Mutational analysis of a minibinder against a DUF7007 domain-containing protein

Target, a DUF7007 domain-containing protein from Alphaproteobacteria: MICHSTAGHGGFHLSPERNGKVHAGIRAADGFYEEDECWAIVAFTFPRLFTSFERRCAERTMKDGFPDALEAITGNVLQPGESWKKDERTFLAEHADRWIVVSAITCDHEKEFVEVIATRGAKRGPGTEERRFLVPSAEYEVGRFGFVIDPDRHDAYDGPSSFAGWQGRRAS

Starting binder, 80 residues: QRPKKFVEFPYLDRARVRIVFDPPESPRVRVEAMLRDTVYRLDAEIDLERARITGVRPPGDSRPSRRILRLVQSVFRRLL

A model of the two together, with the target as the first chain:
């Protein structure tokens, strides 16, 4: 089932009174709930304003995007496969020591390869060690939570970069 | 069959954005933005002088969401 945003035209802007009824753990301070994901918070809080289809979509969106808040509100624990975000956390925990691709680009310098930038456990942010690899285009796929480098099959790459903004802080 | 030229940013804002240049030398791009399992597809043009994506035309839909447009624009600015 593919759920589309039900806001249709930019989300919901709740009055201060209505916004106060949203659970504190998911309440937007300015009362604005955008149309892609946060609209589900409005549908979860005020279900009588929505169709049964919209409520089912909002339930899916709440489980996938706001599992911690949903569990705190309902008291129920979401199981494996019930929350994208929880499944992502599990995957990243299981691969914390692995090089996981965080950026990929068609390589201009080696035909039929993808140049990738990977970090351990897909970490991002200042001071994070980045490494580049070449992955055969036929093998590369982003996967659900990121492509995992296999050191036996994917060599580190220290050649010219196809990323326009790459500074080569560690060109290895 | 030639590999498509693409740029991809997994995990940006808990989404994946792929920008496909087709044809490779054209200012025209196809953007795939995935938020979890939902895929948003857009046709657009690039403006290298302003580092912007313009002319956005969603297939079969009059507009993409504002969040998706901001995400795509953010990815484009980081690359170019």
């Amino acid at each position: 089932m593919i759920c589309h945003s039900t806001a249709g035209h930019g989300g919901f802007h709740l009055s201060p009174e209505r916004n106060g009824k949203v659970h504190a753990g998911i309440r937007a301070a300015d009362g604005f709930y955008e149309e892609d994901e946060c609209w589900a918070i409005v549908a979860f809080t005020f279900p009588r304003l929505f169709t049964s289809f919209e409520r089912r979509c909002a339930e899916r969106t709440m489980k996938d995007g706001f599992p911690d808040a949903l569990e705190a509100i309902t008291g129920n624990v979401l199981q494996p496969g019930e929350s994208w975000k929880k499944d992502e956390r599990t995957f990243l925990a299981e691969h914390a020591d692995r090089w996981i691709v965080v950026s990929a680009i068609t390589c201009d310098h080696e035909k039929e390869f993808v140049e990738v930038i990977a970090t351990r456990g897909a970490k991002r942010g200042p001071g994070t060690e980045e490494r580049r690899f070449l992955v055969p285009s036929a093998e590369y796929e982003v996967g659900r939570f990121g492509f995992v480098i296999d050191p036996d099959r994917h060599d580190a790459y220290d050649g010219p970069s196809s990323f326009a903004g790459w500074q080569g802080r560690r060109a290895s | 069959q030639r590999p498509k030229k693409f740029v991809e940013f997994p995990y940006l804002d808990r989404a994946r954005v792929r920008i496909v240049f087709d044809p490779p030398e054209s200012p025209r791009v196809r953007v795939e933005a995935m938020l979890r399992d939902t895929v948003y597809r857009l046709d657009a043009e690039i403006d290298l002088e302003r580092a912007r994506i313009t002319g956005v035309r969603p297939p079969g839909d009059s507009r993409p969401s504002r969040r998706i447009l901001r995400l795509v624009q953010s990815v484009f600015r980081r690359l170019l």

The binder's first strand pairs with a target strand at Ala104 and Thr106, laying side chains against target Val102, Val114, Tyr140, Val142 and Phe145. A binder loop reaches target Trp84, and the binder's helix faces the target's acidic stretch from Glu34 to Glu37. All structures are computer models, and effects on binding are predicted from their interfaces, not measured. Each variant is made from and compared with the current lead, initially the starting binder; mutations always refer to the binder.

1. F6S with Y40R sharply decreases predicted affinity. Binder Phe6 rests against target Ala104, Val114 and Tyr140, whereas binder Tyr40 only grazes target Asp36. The variant cannot be placed reliably, so its contacts are unknown. Removing the aromatic ring from a hydrophobic patch is a plausible cause, although the mutations are not separated.

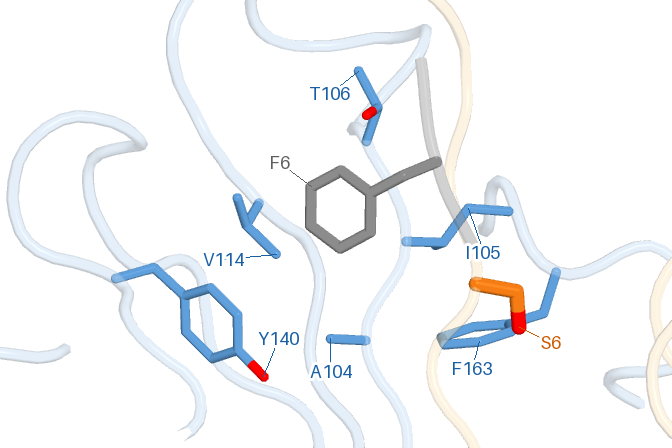
F6S overlaid on the earlier pose near target Ala104, Val114 and Tyr140, with the old side chain gray, the new one orange and target residues blue. The close-ups each come from a single predicted structure, whose polar contacts are dashed; the text goes by what most predictions agree on, which may be fewer bonds.

2. R36M with P64L increases predicted affinity, and this variant becomes the current lead. In the binder loop, Met36 stays against target Asp64 and Trp84 but gives up arginine's salt bridge to target Glu37 and hydrogen bond to the Asp64 backbone. In the helix, where proline scarcely met the target, Leu64 contacts target Asp36 and hydrogen-bonds through its backbone to target Glu35. Better packing at either site may outweigh the lost polar contacts.

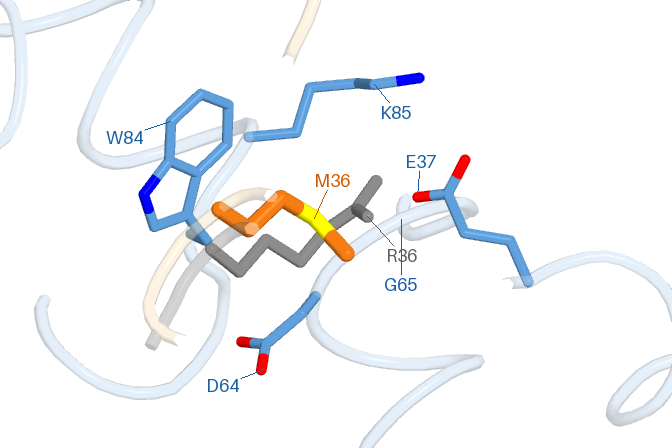
R36M beside target Glu37, Asp64 and Trp84.

3. Combining E8D, L12F, L64Q and R67D produces a large decrease in predicted affinity. Binder Arg67 forms salt bridges with target Glu34 and Asp36, whereas Asp67 puts a like charge beside Asp36, probably a repulsive arrangement. The pose shifts, binder Gln64 has no stable contact, and Phe12 loses the backbone hydrogen bond to target Arg124. Binder Asp8 keeps the strand pairing. No single mutation can be held responsible.

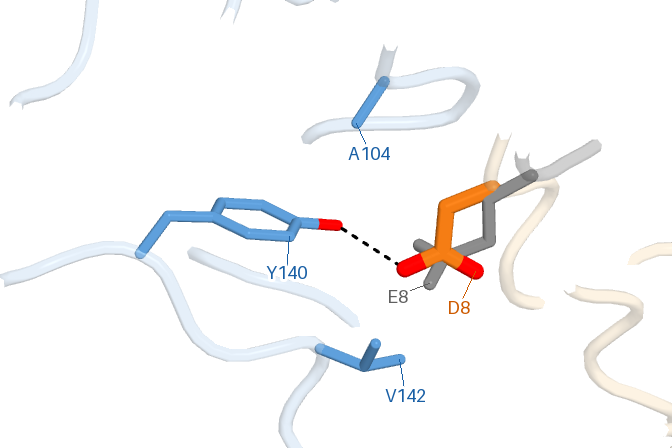
E8D beside target Ala104, Tyr140 and Val142.

4. With R16Y and D37A, predicted affinity decreases. On the binder's second strand, Arg16 hydrogen-bonds to the backbone of target Gly143 and Arg144, while tyrosine merely brushes target Val142. In the binder loop, alanine gives up Asp37's salt bridge to target Arg144 and its contact with Trp84. Both mutations remove polar links to the same target loop, which may explain the decrease and the shifted pose.

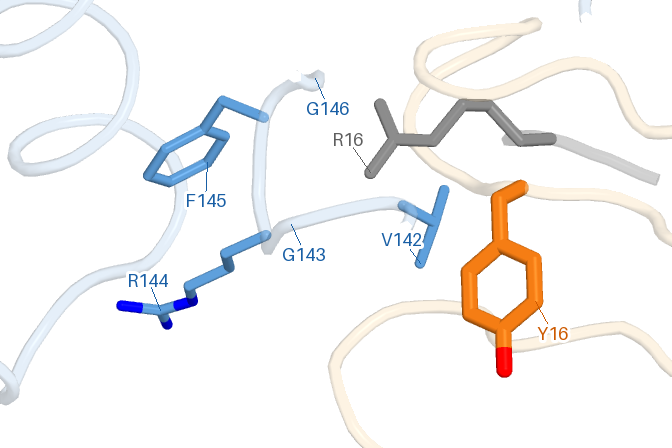
R16Y beside target residues Val142 to Gly146.

5. S62P leaves predicted affinity essentially unchanged and is not retained. Binder Ser62, in the loop before the helix, has only marginal contact with target Glu35, and proline makes no lasting contact. There appears to be little to lose here.

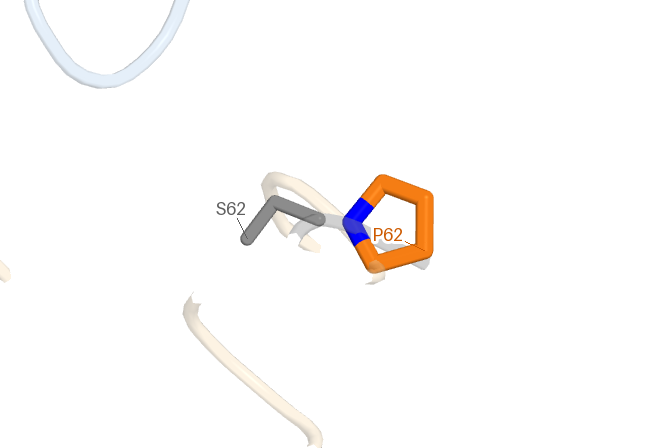
S62P, with the old binder overlaid on the new pose and no target residue close enough to draw.

6. The K4R and E8K pair greatly decreases predicted affinity. In the current lead, the backbone of binder Lys4 bonds to target Thr106, while binder Glu8 pairs with the backbone of target Ala104 and hydrogen-bonds to Tyr140. No dependable pose emerges for the variant. A lysine side chain cannot accept a hydrogen bond from tyrosine as a carboxylate can, which suggests a cause, though K4R may contribute.

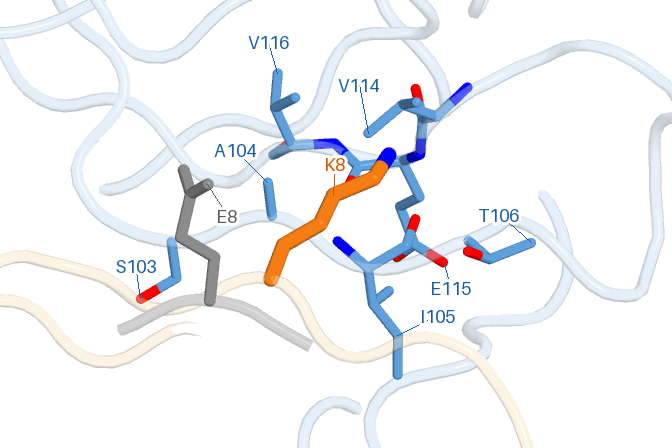
E8K overlaid on the earlier pose, near target Ala104, Thr106 and Val114.

7. R16H together with M34R increases predicted affinity, and both are carried forward. On the binder's third strand, Met34 lay against target Val142; Arg34 instead lies along target Arg144 and takes over Arg16's hydrogen bonds to the Gly143 and Arg144 backbone. Binder His16 now covers Val142 and also bonds to the Arg144 backbone. The pose shifts, bringing binder Phe9 against target Ser103. The new pair seems to complement this target loop better.

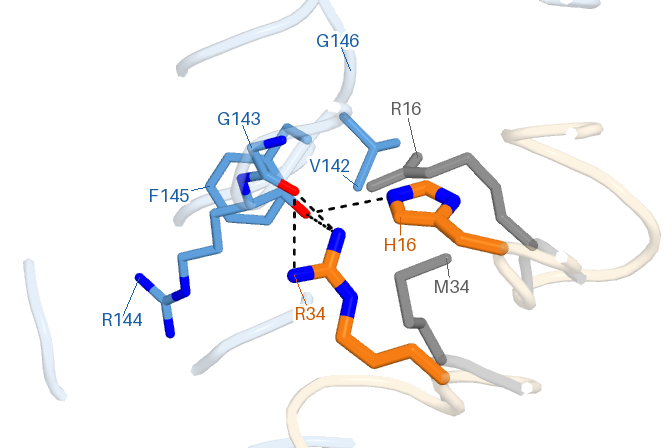
R16H and M34R beside target Val142, Gly143 and Arg144.

8. For Y11F with R34N, predicted affinity decreases. Binder Phe11 still sits against target Ala122 and Phe145 but lacks the hydroxyl that bonded to the Phe145 backbone. Binder Asn34, much shorter than arginine, loses its hold on target Gly143 and Arg144. Hydrogen bonds to this loop's backbone thus appear valuable, although the share of each mutation is unknown.

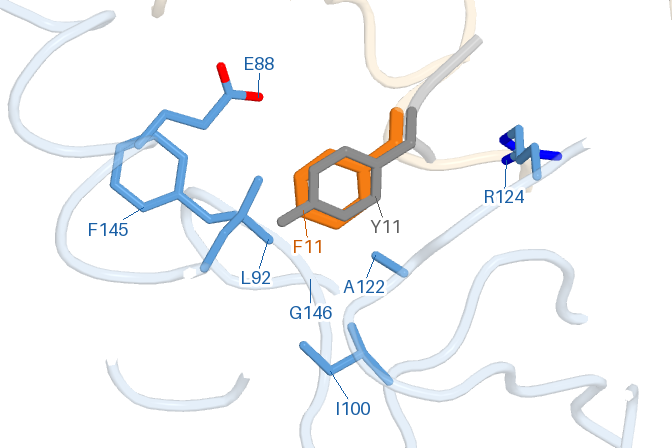
Y11F among target Glu88, Ala122, Arg124 and Phe145.

9. E8D alone increases predicted affinity and joins the current lead. Binder Asp8 preserves the pairing with target Ala104 and the hydrogen bond to Tyr140, and rests against Tyr140 instead of Val142. Binder Phe6 loses contact with Ala104, and His16 loses its bond to target Arg144, so the contacts do not clearly explain the gain. The result suggests that the other mutations drove the decrease in variant 3, albeit in a different background.

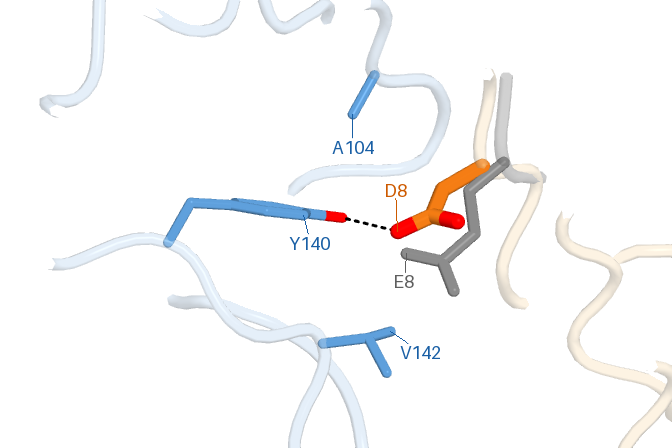
E8D with target Ala104, Tyr140 and Val142.

10. Introducing F9N and P10N decreases predicted affinity. In the first strand, binder Phe9 lies against target Ser103 and Phe163, and Pro10 against target Val102 and Val142. Asn9 makes only glancing contacts, while Asn10 gains a backbone hydrogen bond with Val102 but leaves Val142. The pose shifts, and binder Tyr11 loses contact with target Leu92 and Ala122. New contacts from binder Leu79 apparently do not compensate.

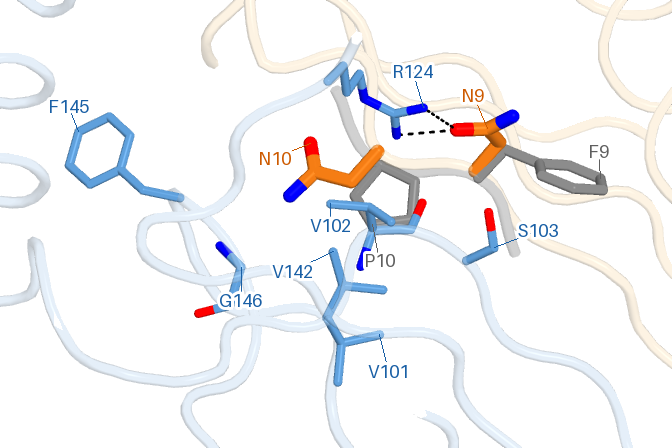
F9N and P10N near target Val102, Ser103, Arg124 and Val142.

11. P10N by itself causes a large decrease in predicted affinity. Binder Asn10 adds hydrogen bonds to the backbone of target Val101 and Val102, yet again loses Val142. As the pose shifts, binder Phe9 separates from target Phe163, and Tyr11 from target Leu92 and Ala122. Proline's rigid, nonpolar ring may both suit the valines and position its aromatic neighbors.

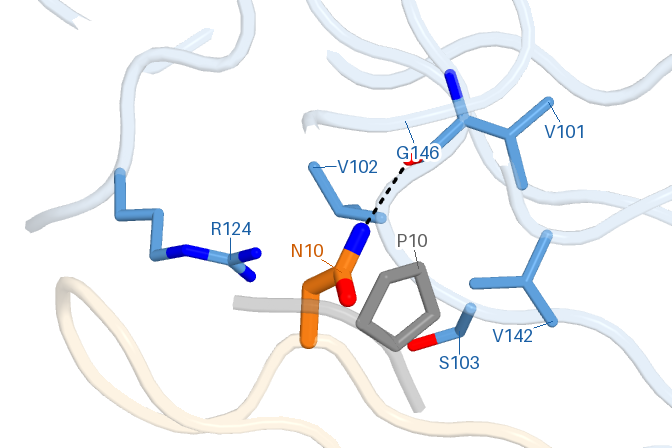
P10N near target Val101, Val102, Arg124 and Val142.

12. P10G with L80I strongly decreases predicted affinity. Binder Gly10 bonds to the backbone of target Val102 but has no side chain to replace proline's packing, and the flanking aromatic residues again lose target Phe163 and Leu92. Binder residue 80 only skims target Ala164 as either leucine or isoleucine. Given variant 11, loss of proline is the likelier cause.

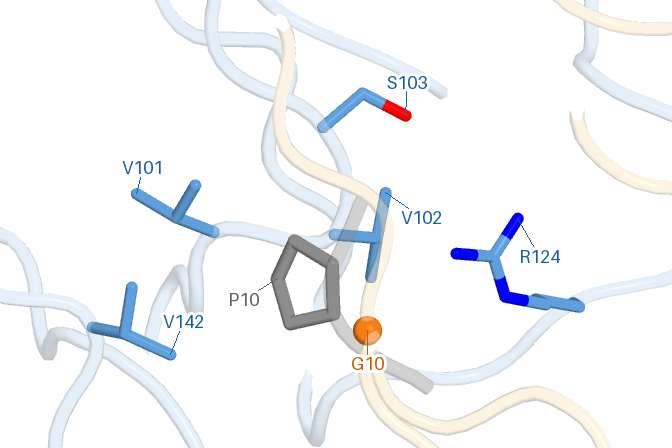
P10G near target Val102, Arg124 and Val142.

13. With L64Q alone, predicted affinity decreases steeply. In the current lead, binder Leu64 lightly touches target His4, Glu35 and Asp36; glutamine is similarly peripheral, near target His4 and Ser5. These local contacts do not explain so large an effect. Changes farther away may contribute, as binder Tyr11 trades target Leu92 and Ala122 for Trp84 and Arg144, and binder Phe9 leaves target Phe163.

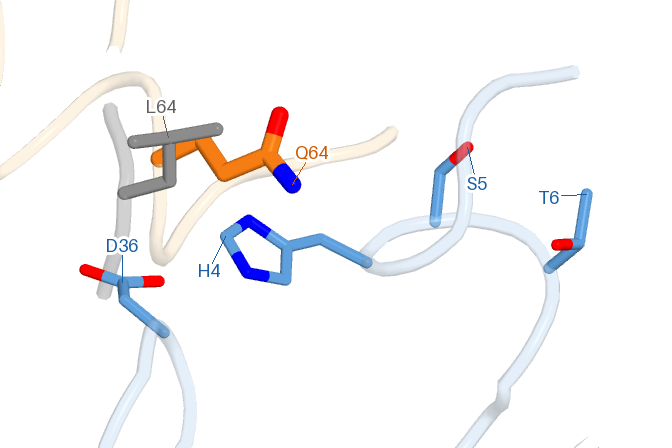
L64Q near target His4, Ser5 and Asp36.

14. D61S yields a large decrease in predicted affinity. Neither aspartate nor serine at this binder loop position contacts the target consistently, so there is no direct explanation. The pose nevertheless shifts, parting binder Phe9 from target Phe163 and ending the packing of binder Arg34 against target Arg144. Asp61 might help maintain the binder's own shape.

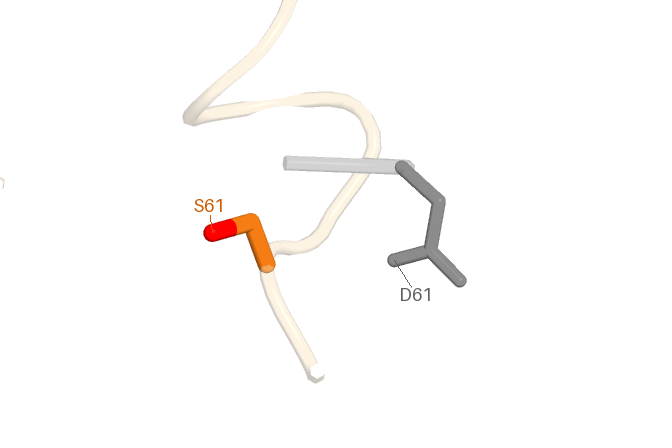
D61S, with the old binder overlaid on the new pose and no target residue within drawing range.

15. K5R, D8E, S65K and R78L together increase predicted affinity, and all enter the current lead. Binder Arg5 forms a salt bridge with target Asp108, which lysine hardly reached. Binder Leu78 gives up a hydrogen bond to target Ser103, but removes a positive charge near target Arg124 and extends backbone bonding from Ala164 to Gly165. Binder Glu8 regains target Val142, while residue 65 remains without stable contact. Improved charge matching is a reasonable explanation; the return to glutamate need not itself help, given variant 9.

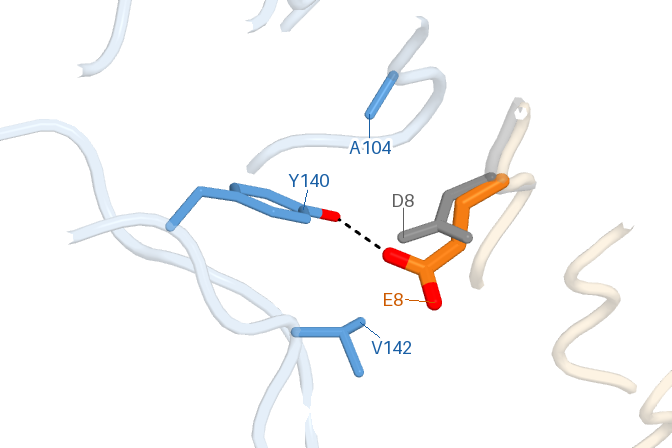
D8E beside target Ala104, Tyr140 and Val142.

16. M36V markedly decreases predicted affinity. Binder Val36 still meets target Asp64 and Trp84 but no longer reaches Glu37, as methionine does in the current lead. Binder Arg34 also loses target Arg144, and binder Phe9 loses target Phe163. A short, branched side chain may seat this loop less well than flexible methionine.

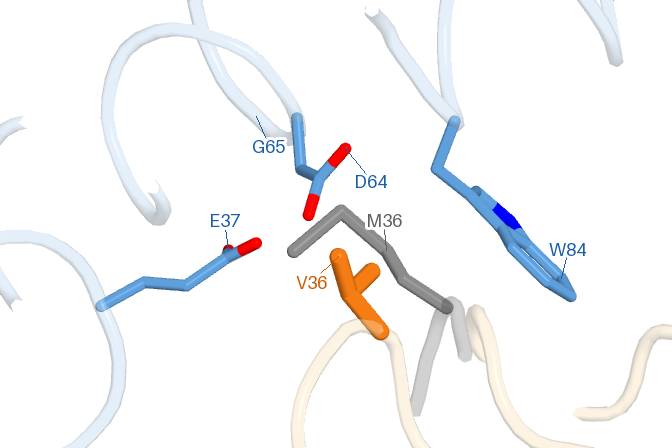
M36V beside target Glu37, Asp64 and Trp84.

The best design overall is variant 15, with predicted affinity far above that of the start and a confidently modelled interface. It carries K5R, R16H, M34R, R36M, P64L, S65K and R78L, with position 8 back at glutamate.

Final binder: QRPKRFVEFPYLDRAHVRIVFDPPESPRVRVEARLMDTVYRLDAEIDLERARITGVRPPGDSRLKRRILRLVQSVFRLLL

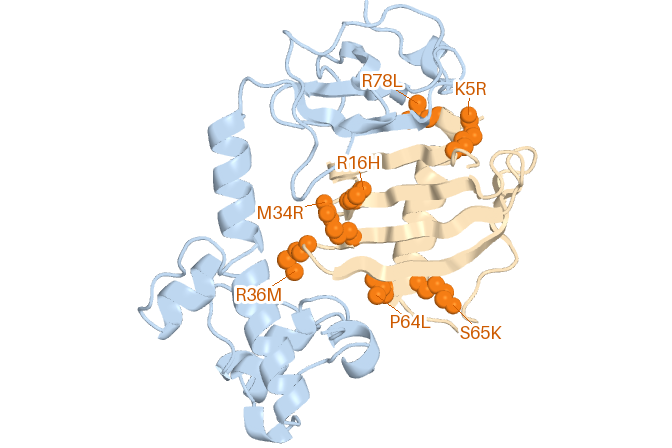
The final complex, with the target pale blue, the binder pale orange and side chains that differ from the start as orange spheres.

Against this target, the predictions favor a binder strand that pairs with target Ala104 and Thr106 and presents aromatic side chains at positions 6, 9 and 11, with proline at 10. The evidence for proline is direct, whereas the aromatic residues change only in combined variants. Position 8 suits a carboxylate that can bond to target Tyr140, with aspartate preferred in the only isolated comparison. Around target Gly143 to Phe145, the favored binder offers hydrogen-bond donors from Tyr11 and Arg34, plus Asp37 opposite target Arg144. Beside target Trp84, position 36 is best served by long, flexible methionine.

The predictions also favor keeping binder Asp61 and Leu64, despite their sparse contacts. Combined variants support matching the target's charges, with binder Arg5 near target Asp108, binder Arg67 near target Asp36, and a neutral residue 78 in place of the arginine near target Arg124. They argue against a small polar residue at 6, charge reversal at 8 or 67, valine at 36, and exchanging Pro10's packing for extra backbone hydrogen bonds.